Recognition of a Nitrospirales putative peptidase by a nanobody

The surface that this nanobody covers on a putative peptidase from Nitrospirales has three parts: a strand bearing a tryptophan, neighbouring loops that contain prolines, and a helix near the C terminus that carries both acidic and basic side chains. All structures and outcomes described here come from computation, not from experimental measurement.

Target sequence: MWFSSADGTKLFGWYAEARADAAVLLWCHGNAGSVIHRLENLRELYRLGLSIFIFDYRGYGRSQGKPSEDGLYHDAIGAYDYLTRVRQIRPERLVVFGRSLGTAVATDLVSRKPAAGLILESAFPSIAAVAQYHYGGLPVHWLLGAEFKLIDRLPRLSLPTLMIHGDRDDIIPIEFGRQVFDAAKPPKWWYGIAGADHNTTYQVGGSAYFRRFADFIRGASSA

Starting nanobody: QVQLVESGGGPVEAGGSLRLSCAASGRTLSIANMAWFRQAPGKEREFLSVLRWSVNMTSIADSVKGRFTMSRDPAKITVYLQMNGLKPEDTAVYYCAAGSTTRARRLLKPSGYDDWGQGTQVTVSS

Modelled complex:
């Protein structure tokens, strides 16, 4: 399906609707791939009774435009506006989920818009920290001009938060996730996954991973 | 109704450690969360820690992070509060609480809990 970013850029997304009163997960995915690459994870979350909206940022998958930090923030606002204005979903039913790069996007979104809860998987304090850890290397060129300083936004947030991180993540070390967790306000929960790397959290965690998502979302939302 | 019995309090020197226990009995299948609070003289009850029973996940107050740790023994339906590096300002009555609500925002407040223990005194001398 197609929707508009906050600046009018045309984006592609998937909305899997559960029952009318279900909590809604707004999924801000990571740097690699697109919506299609998350279908297995999406199916498992949907089986837990969650409505799910996942979208491609500008310049990813089928979405138009070119990526930039402010552009991605506009994209998440556009997705939020689609859910709240077009689908008429109350913010008390929305939980925003960010993975990897998406953690910065999700954090920016909830700093501007009301939501029931925030889930951050494989979070980092800033792009500068990630670049320094990798000796200046970043996975895409457009990130060189970006900051994504989600660490500065977290102390001002008052919504429930779940932090998830694999202890074998060599892309974003688990210590970065701990820094982000320490900056957030309670109520906050930490889920470290022994043996998981950047891309295997849901596989290594198995059913326990999905139970923790469902438990958190039910506690955070009014649905 | 859930009955809660705390133990493990008492006097301790500054820098010392204590481990509090809270055993639950009665209608324990209704428990969604168990928590620790404390109340110093003249102050309101202060949230310390909560454990979400179904998933064994804990959240801890910033004021005691790094010093206090919450855990459970599910076979005994018991939660613990390990308190390290105790300070005179930790002197308070420590309460165990249990509740059936899953609403995360209510878990930081006493109103989020249905059943309470009678409390155990912790006194930290300088």
């Amino acid at each position: 399906m197609w929707f508009s970013s906050a600046d009018g850029t045309k984006l592609f997304g998937w909305y899997a609707e559960a029952r009318a009163d279900a909590a809604v997960l707004l999924w801000c995915h990571g740097n690699a791939g697109s919506v299609i690459h998350r279908l297995e994870n999406l199916r498992e979350l949907y089986r837990l009774g969650l409505s799910i909206f996942i979208f491609d940022y500008r310049g990813y998958g089928r979405s138009q435009g070119k990526p930039s930090e402010d552009g991605l923030y506009h994209d998440a606002i556009g997705a939020y506006d689609y859910l709240t204005r077009v689908r008429q979903i109350r913010p008390e039913r929305l939980v925003v989920f960010g993975r990897s790069l998406g953690t910065a996007v999700a954090t920016d979104l909830v700093s501007r818009k009301p939501a029931a809860g925030l889930i951050l998987e494989s979070a980092f304090p800033s792009i500068a920290a990630v670049a320094q850890y990798h000796y200046g290397g970043l996975p895409v060129h457009w990130l060189l001009g970006a900051e994504f300083k989600l660490i500065d936004r977290l102390p001002r947030l008052s919504l429930p938060t779940l932090m998830i991180h694999g202890d074998r993540d060599d892309i974003i070390p688990i210590e970065f996730g701990r820094q982000v967790f320490d900056a957030a306000k309670p109520p906050k929960w930490w889920y470290g996954i022994a043996g998981a790397d950047h891309n295997t959290t849901y596989q290594v965690g198995g059913s326990a991973y999905f139970r923790r998502f469902a438990d958190f979302i039910r506690g955070a939302s009014s649905a | 109704q859930v009955q809660l019995v705390e133990s493990g309090g008492g006097p301790v020197e500054a820098g010392g450690s204590l481990r509090l226990s809270c055993a639950a009995s009665g209608r324990t299948l209704s428990i969604a969360n168990m928590a620790w609070f404390r109340q110093a003289p003249g102050k309101e009850r202060e949230f310390l820690s909560v454990l979400r029973w179904s998933v064994n996940m804990t959240s801890i107050a910033d004021s005691v992070k790094g010093r206090f740790t919450m855990s459970r023994d599910p076979a005994k339906i018991t939660v613990y509060l390990q308190m390290n590096g105790l300070k005179p300002e930790d002197t308070a009555v420590y309460y165990c609480a249990a509740g059936s609500t899953t609403r995360a925002r209510r878990l930081l407040k006493p109103s989020g809990y249905d059943d309470w223990g009678q409390g155990t005194q912790v006194t930290v001398s300088s």

Residues are numbered sequentially along each chain, not by an antibody scheme. In the starting model, the binder's CDR2 loop spans strand and helix, with its Arg52 forming a salt bridge to target Asp215, while CDR3 reaches the proline loops. Both binder loops touch target Trp189. Each round makes a substitution in the best design so far, called the reference, and is judged against it.

1. For the Met57Phe variant, predicted affinity for the target falls sharply relative to the reference. Binder Met57, in CDR2, lies against target Leu162, Trp189 and Arg212. With phenylalanine, the nanobody cannot be placed reliably on the target, so its new contacts are unknown. A flexible methionine may fit between these side chains where a rigid ring cannot. The starting design remains the reference.

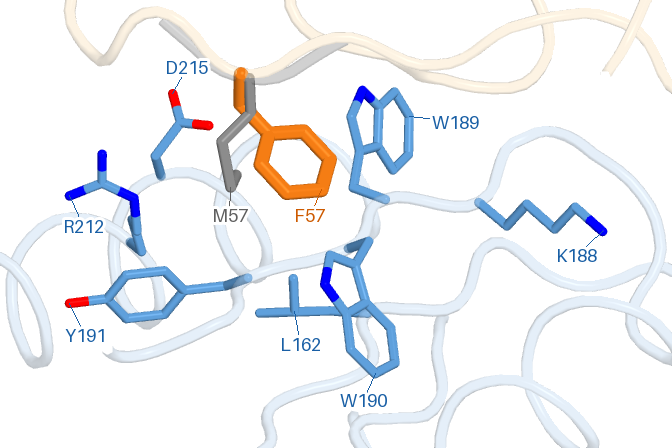
Met57Phe is overlaid on the earlier pose, with the old side chain in gray, the new one in orange, and target residues including Leu162, Trp189 and Arg212 in blue. In every panel, a dashed line is a polar contact in that particular model; only those that persist from model to model count as bonds in the text.

2. The binder is modified through Ala104Phe, and its computed affinity for the target rises. In CDR3, the alanine touches target Pro160 and Trp189 and makes a main-chain hydrogen bond with Gly219. Phenylalanine keeps these interactions and also rests against Phe216, Gly219 and Ala220 of the target helix. Meanwhile, binder Arg105 gives up its contact with target Pro160 and its hydrogen bonds to the backbone of Ala115 and Ala116. Burying more nonpolar surface apparently outweighs that loss, and Ala104Phe is carried forward.

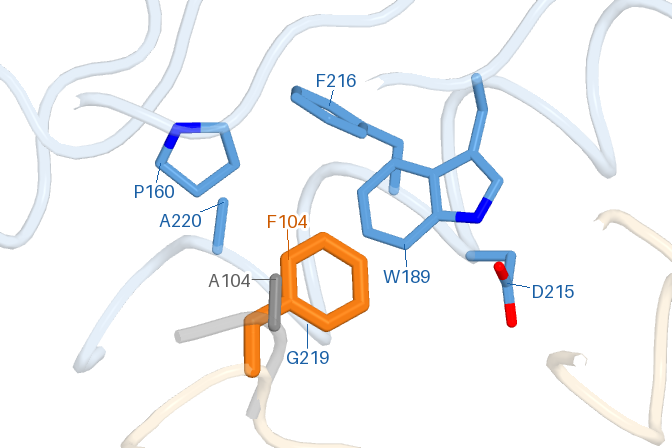
Ala104Phe is shown with target Pro160, Trp189, Phe216, Gly219 and Ala220.

3. For Met57Phe, now made alongside Phe104, the modelled strength of binding shrinks greatly. The methionine of this reference meets target Trp189 and Arg212, while the variant again yields no dependable arrangement of the complex. The added packing in CDR3 does not seem to compensate for a ring at this CDR2 position, and methionine stays.

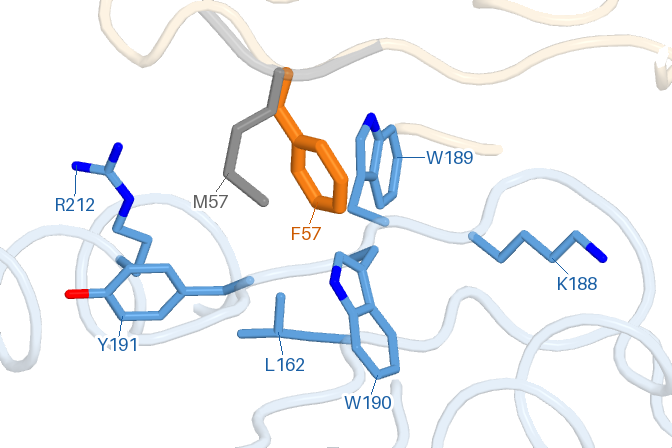
Met57Phe is superimposed on the earlier pose beside target Leu162, Trp189, Tyr191 and Arg212.

4. Carrying Asn56Glu, the modelled complex appears far more stable than the reference. Neither asparagine nor glutamate at this CDR2 position makes a lasting contact with the target, so the contacts do not explain the gain. One possibility is longer-range attraction between the new negative charge and target Arg211 and Arg212, since the adjoining binder residues lie against that part of the helix. Glu56 joins Phe104 in the reference.

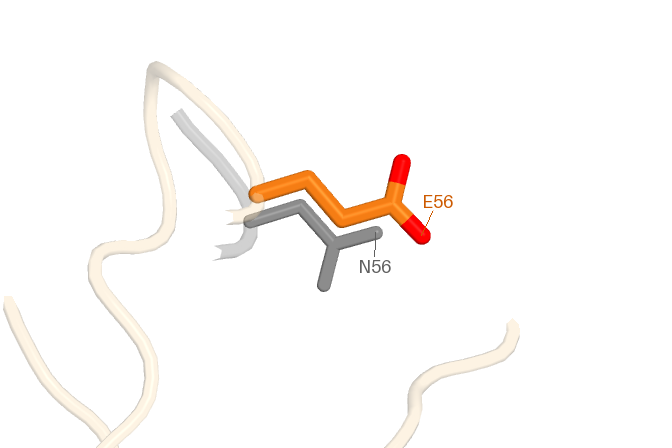
Asn56Glu is shown with no target residue near enough to be drawn.

5. If Arg105Phe is tested, it is expected to come out far behind the reference. Binder Arg105, in CDR3, has no persistent partner on the target in this design, yet its replacement leaves the binding geometry uncertain. No lost contact accounts for the result. The arginine may help through its charge or its influence on loop shape, and it is retained.

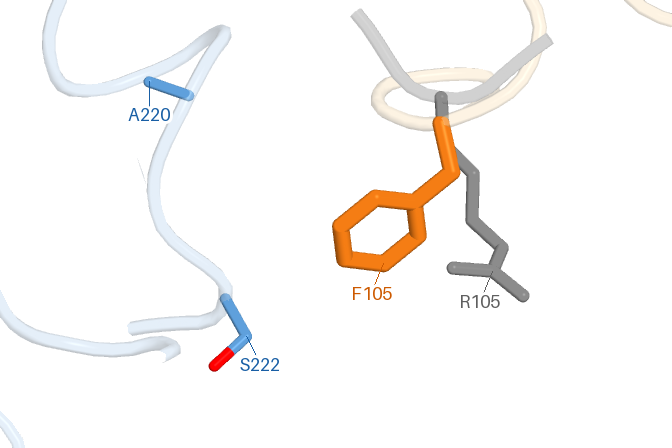
Arg105Phe is laid over the earlier pose near target Ala220 and Ser222.

6. Against the target, Met57Phe in the design bearing Glu56 and Phe104 is predicted to perform much worse than the reference. Here the methionine touches target Trp189, Tyr191 and Arg212, and this time the variant can be placed. Its ring keeps those partners and adds Leu162, but binder Val55 no longer packs against target Arg212. The ring may fit only by disturbing its neighbours, which would agree with its poor showing in rounds 1 and 3. The reference is unchanged.

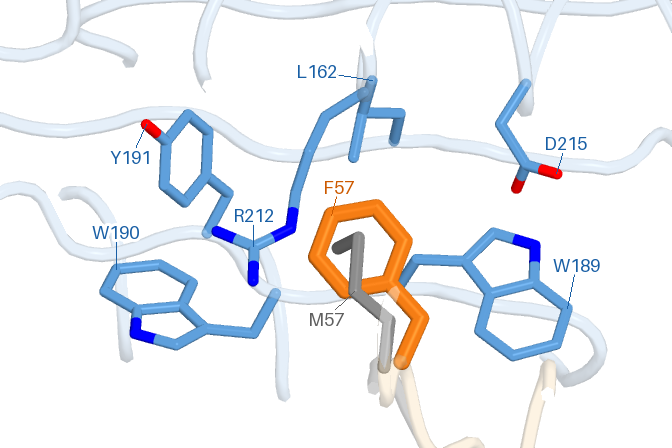
Met57Phe is shown among target Leu162, Trp189, Tyr191, Arg212 and Asp215.

7. For the Thr102Phe variant, computed affinity falls far below that of the reference. Binder Thr102, in CDR3, only grazes Arg218 and Gly219 of the target helix. Phenylalanine settles against Arg218, while the adjacent binder Arg103 loses its contact with target Ser222. A large nonpolar group at this polar margin probably shifts the loop for little return, and threonine is kept.

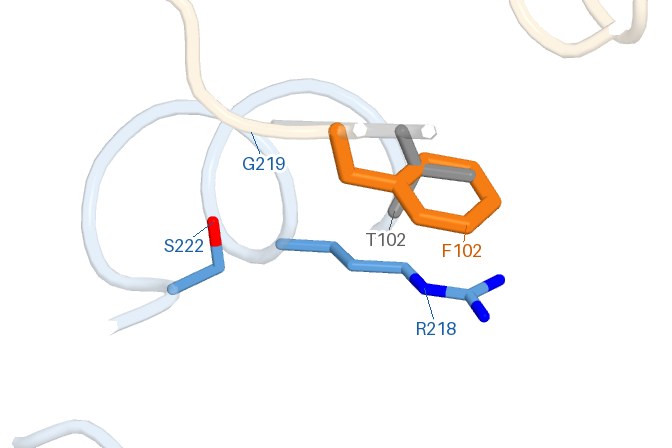
Thr102Phe is shown beside target Arg218, Gly219 and Ser222.

8. When the binder is modified through Leu108Phe, its predicted affinity falls. Leu108 of CDR3 covers Pro186 and Pro187 in a target loop, whereas phenylalanine holds only Pro187. Elsewhere, binder Met57 trades target Tyr191 for Leu162, and the binder's framework Lys65 loses its hydrogen bond to the backbone of target Asp182. Aromatic rings often stack well on proline, but here the extra bulk seems to alter how the nanobody sits. Leucine stays.

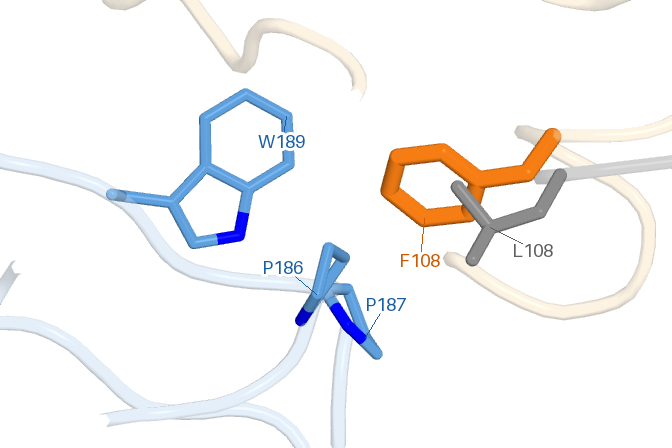
Leu108Phe is shown with target Pro186, Pro187 and Trp189.

9. For the Arg52His variant, the expected strength of binding shrinks severely. Binder Arg52 both lies against target Trp189 and pairs with Asp215, and with histidine no trustworthy placement of the binder emerges. Being shorter and mostly uncharged at neutral pH, histidine is unlikely to reproduce the salt bridge. The reference keeps its arginine.

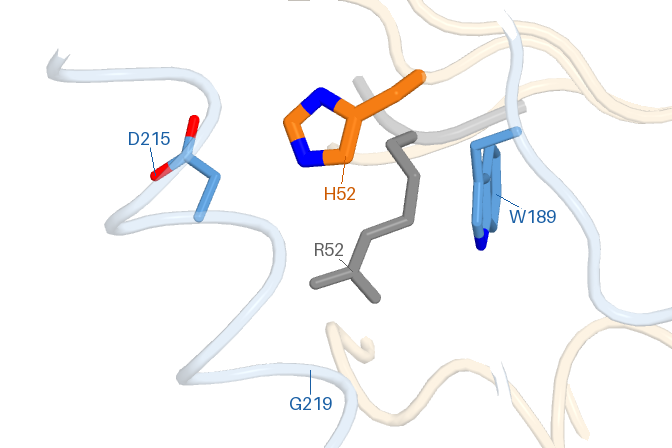
Arg52His is shown near target Trp189, Asp215 and Gly219.

10. Carrying Phe104Leu, the complex is computed to be much less stable than the reference. Leucine touches the same target residues as phenylalanine, namely Pro160, Trp189, Phe216, Gly219 and Ala220, and preserves the main-chain hydrogen bond. Binder Arg105 even recovers the interactions it lost in round 2, although binder Val55 parts from target Arg211. The contacts alone hardly explain so large a drop, but a broad, flat ring may fill this site more closely than a branched chain does. Phe104 is retained.

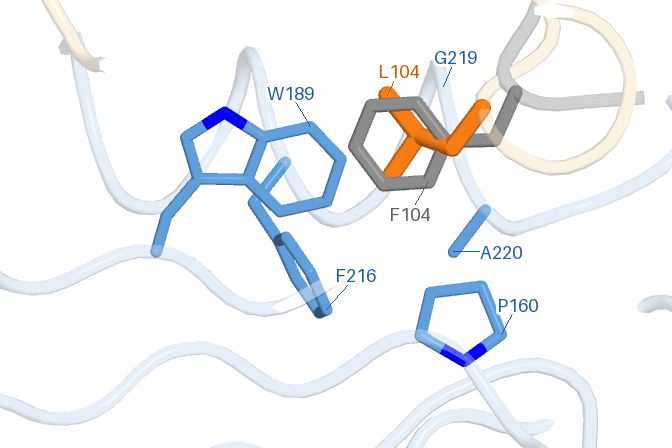
Phe104Leu is shown among target Pro160, Trp189, Phe216, Gly219 and Ala220.

11. If Phe104Ser is tested, the prediction is that it trails the reference by a wide margin. Serine keeps the contacts with target Pro160 and Trp189 and the main-chain bond to Gly219, but forfeits the ring's packing against the helix. Binder Arg105 regains target Pro160 and the backbone of Ala116, and binder Met57 exchanges target Tyr191 for Leu162. Together with alanine and leucine, serine suggests that the backbone bond common to them all is no replacement for a large nonpolar face. The substitution is dropped.

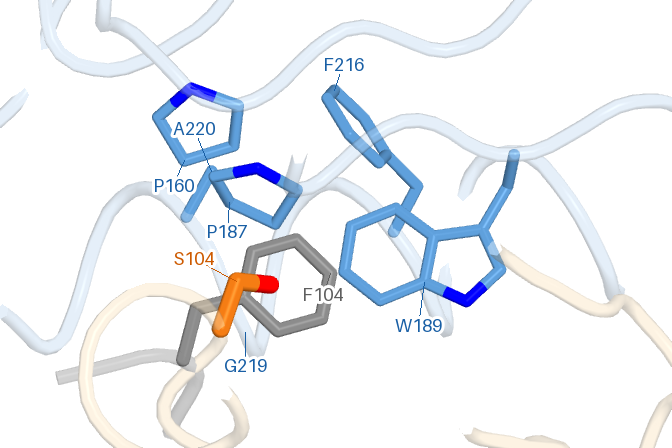
Phe104Ser is shown with target Pro160, Pro187, Trp189, Phe216, Gly219 and Ala220.

12. Against the target, the Val50Met variant performs far worse than the reference in the model. Valine and methionine at this CDR2 position both touch target Trp189, so the longer chain gains no partner, and binder Met57 loses its contact with target Tyr191. The space around the tryptophan is shared by several binder side chains and may have room only for a compact one here. Valine remains.

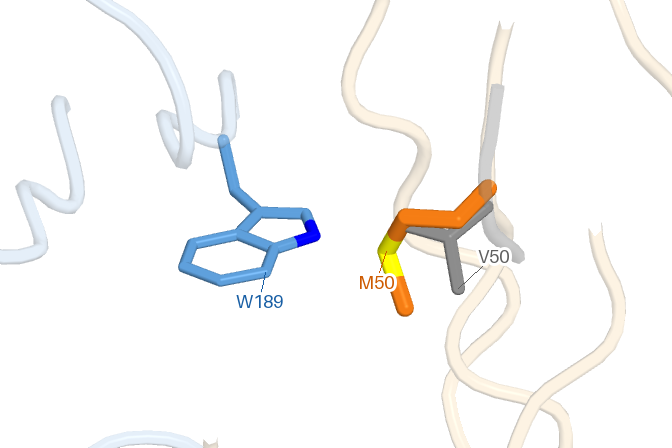
Val50Met is shown next to target Trp189.

13. For the Leu108Tyr variant, predicted affinity drops steeply relative to the reference. Tyrosine, like leucine, meets both target Pro186 and Pro187. As in round 8, however, binder Met57 leaves target Tyr191, and binder Lys65 loses its bond to the backbone of target Asp182. These shared losses suggest that an aromatic ring here unsettles distant parts of the interface even when the prolines stay covered. Leucine is again kept.

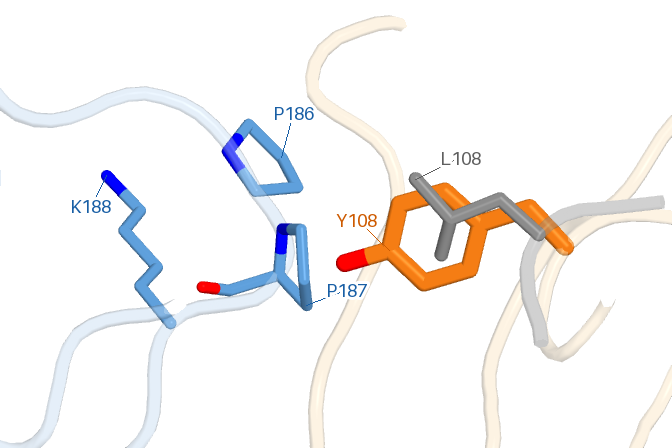
Leu108Tyr is shown beside target Pro186, Pro187 and Lys188.

14. The binder is altered through Arg52Glu, and its modelled affinity falls a long way. The arginine's packing against target Trp189 and salt bridge to Asp215 give way to a complex with no well-defined geometry. Glutamate would bring a negative charge toward the aspartate and probably repel it. Since histidine also fares badly, both the reach and the positive charge of arginine are likely to matter. The substitution is not adopted.

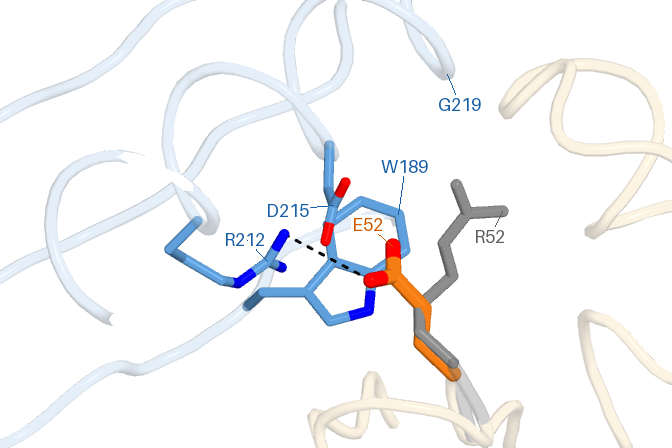
Arg52Glu is shown with target Trp189, Arg212, Asp215 and Gly219.

The best design overall carries Asn56Glu and Ala104Phe. It is predicted to bind far better than the starting nanobody, and its interface is modelled with confidence.

Final sequence: QVQLVESGGGPVEAGGSLRLSCAASGRTLSIANMAWFRQAPGKEREFLSVLRWSVEMTSIADSVKGRFTMSRDPAKITVYLQMNGLKPEDTAVYYCAAGSTTRFRRLLKPSGYDDWGQGTQVTVSS

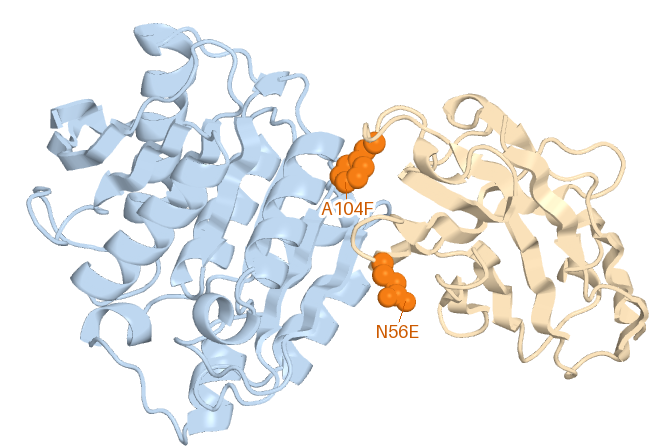
The whole final complex is shown with the target in pale blue, the binder in pale orange, and the side chains of binder Glu56 and Phe104 as orange spheres.

The predictions favor a binder that surrounds target Trp189, here with Val50, Arg52, Met57, Ser59, Phe104 and Leu107. Among the side chains tried, they prefer an aromatic ring at binder position 104 to span target Pro160 and the helix, and a long, positively charged residue at 52 to pair with target Asp215. They also prefer compact valine at binder position 50, flexible methionine at 57, and leucine at 108 against the target's prolines. Binder Glu56 and Arg105 are favored although neither holds a steady contact.

The changes to avoid, by the same predictions, are aromatic rings at binder positions 57, 102, 105 and 108, a longer chain at 50, a smaller one at 104, and loss of the arginine at 52. In the positions explored, this surface rewards added nonpolar bulk only at the site lined by target Pro160, Trp189, Phe216, Gly219 and Ala220.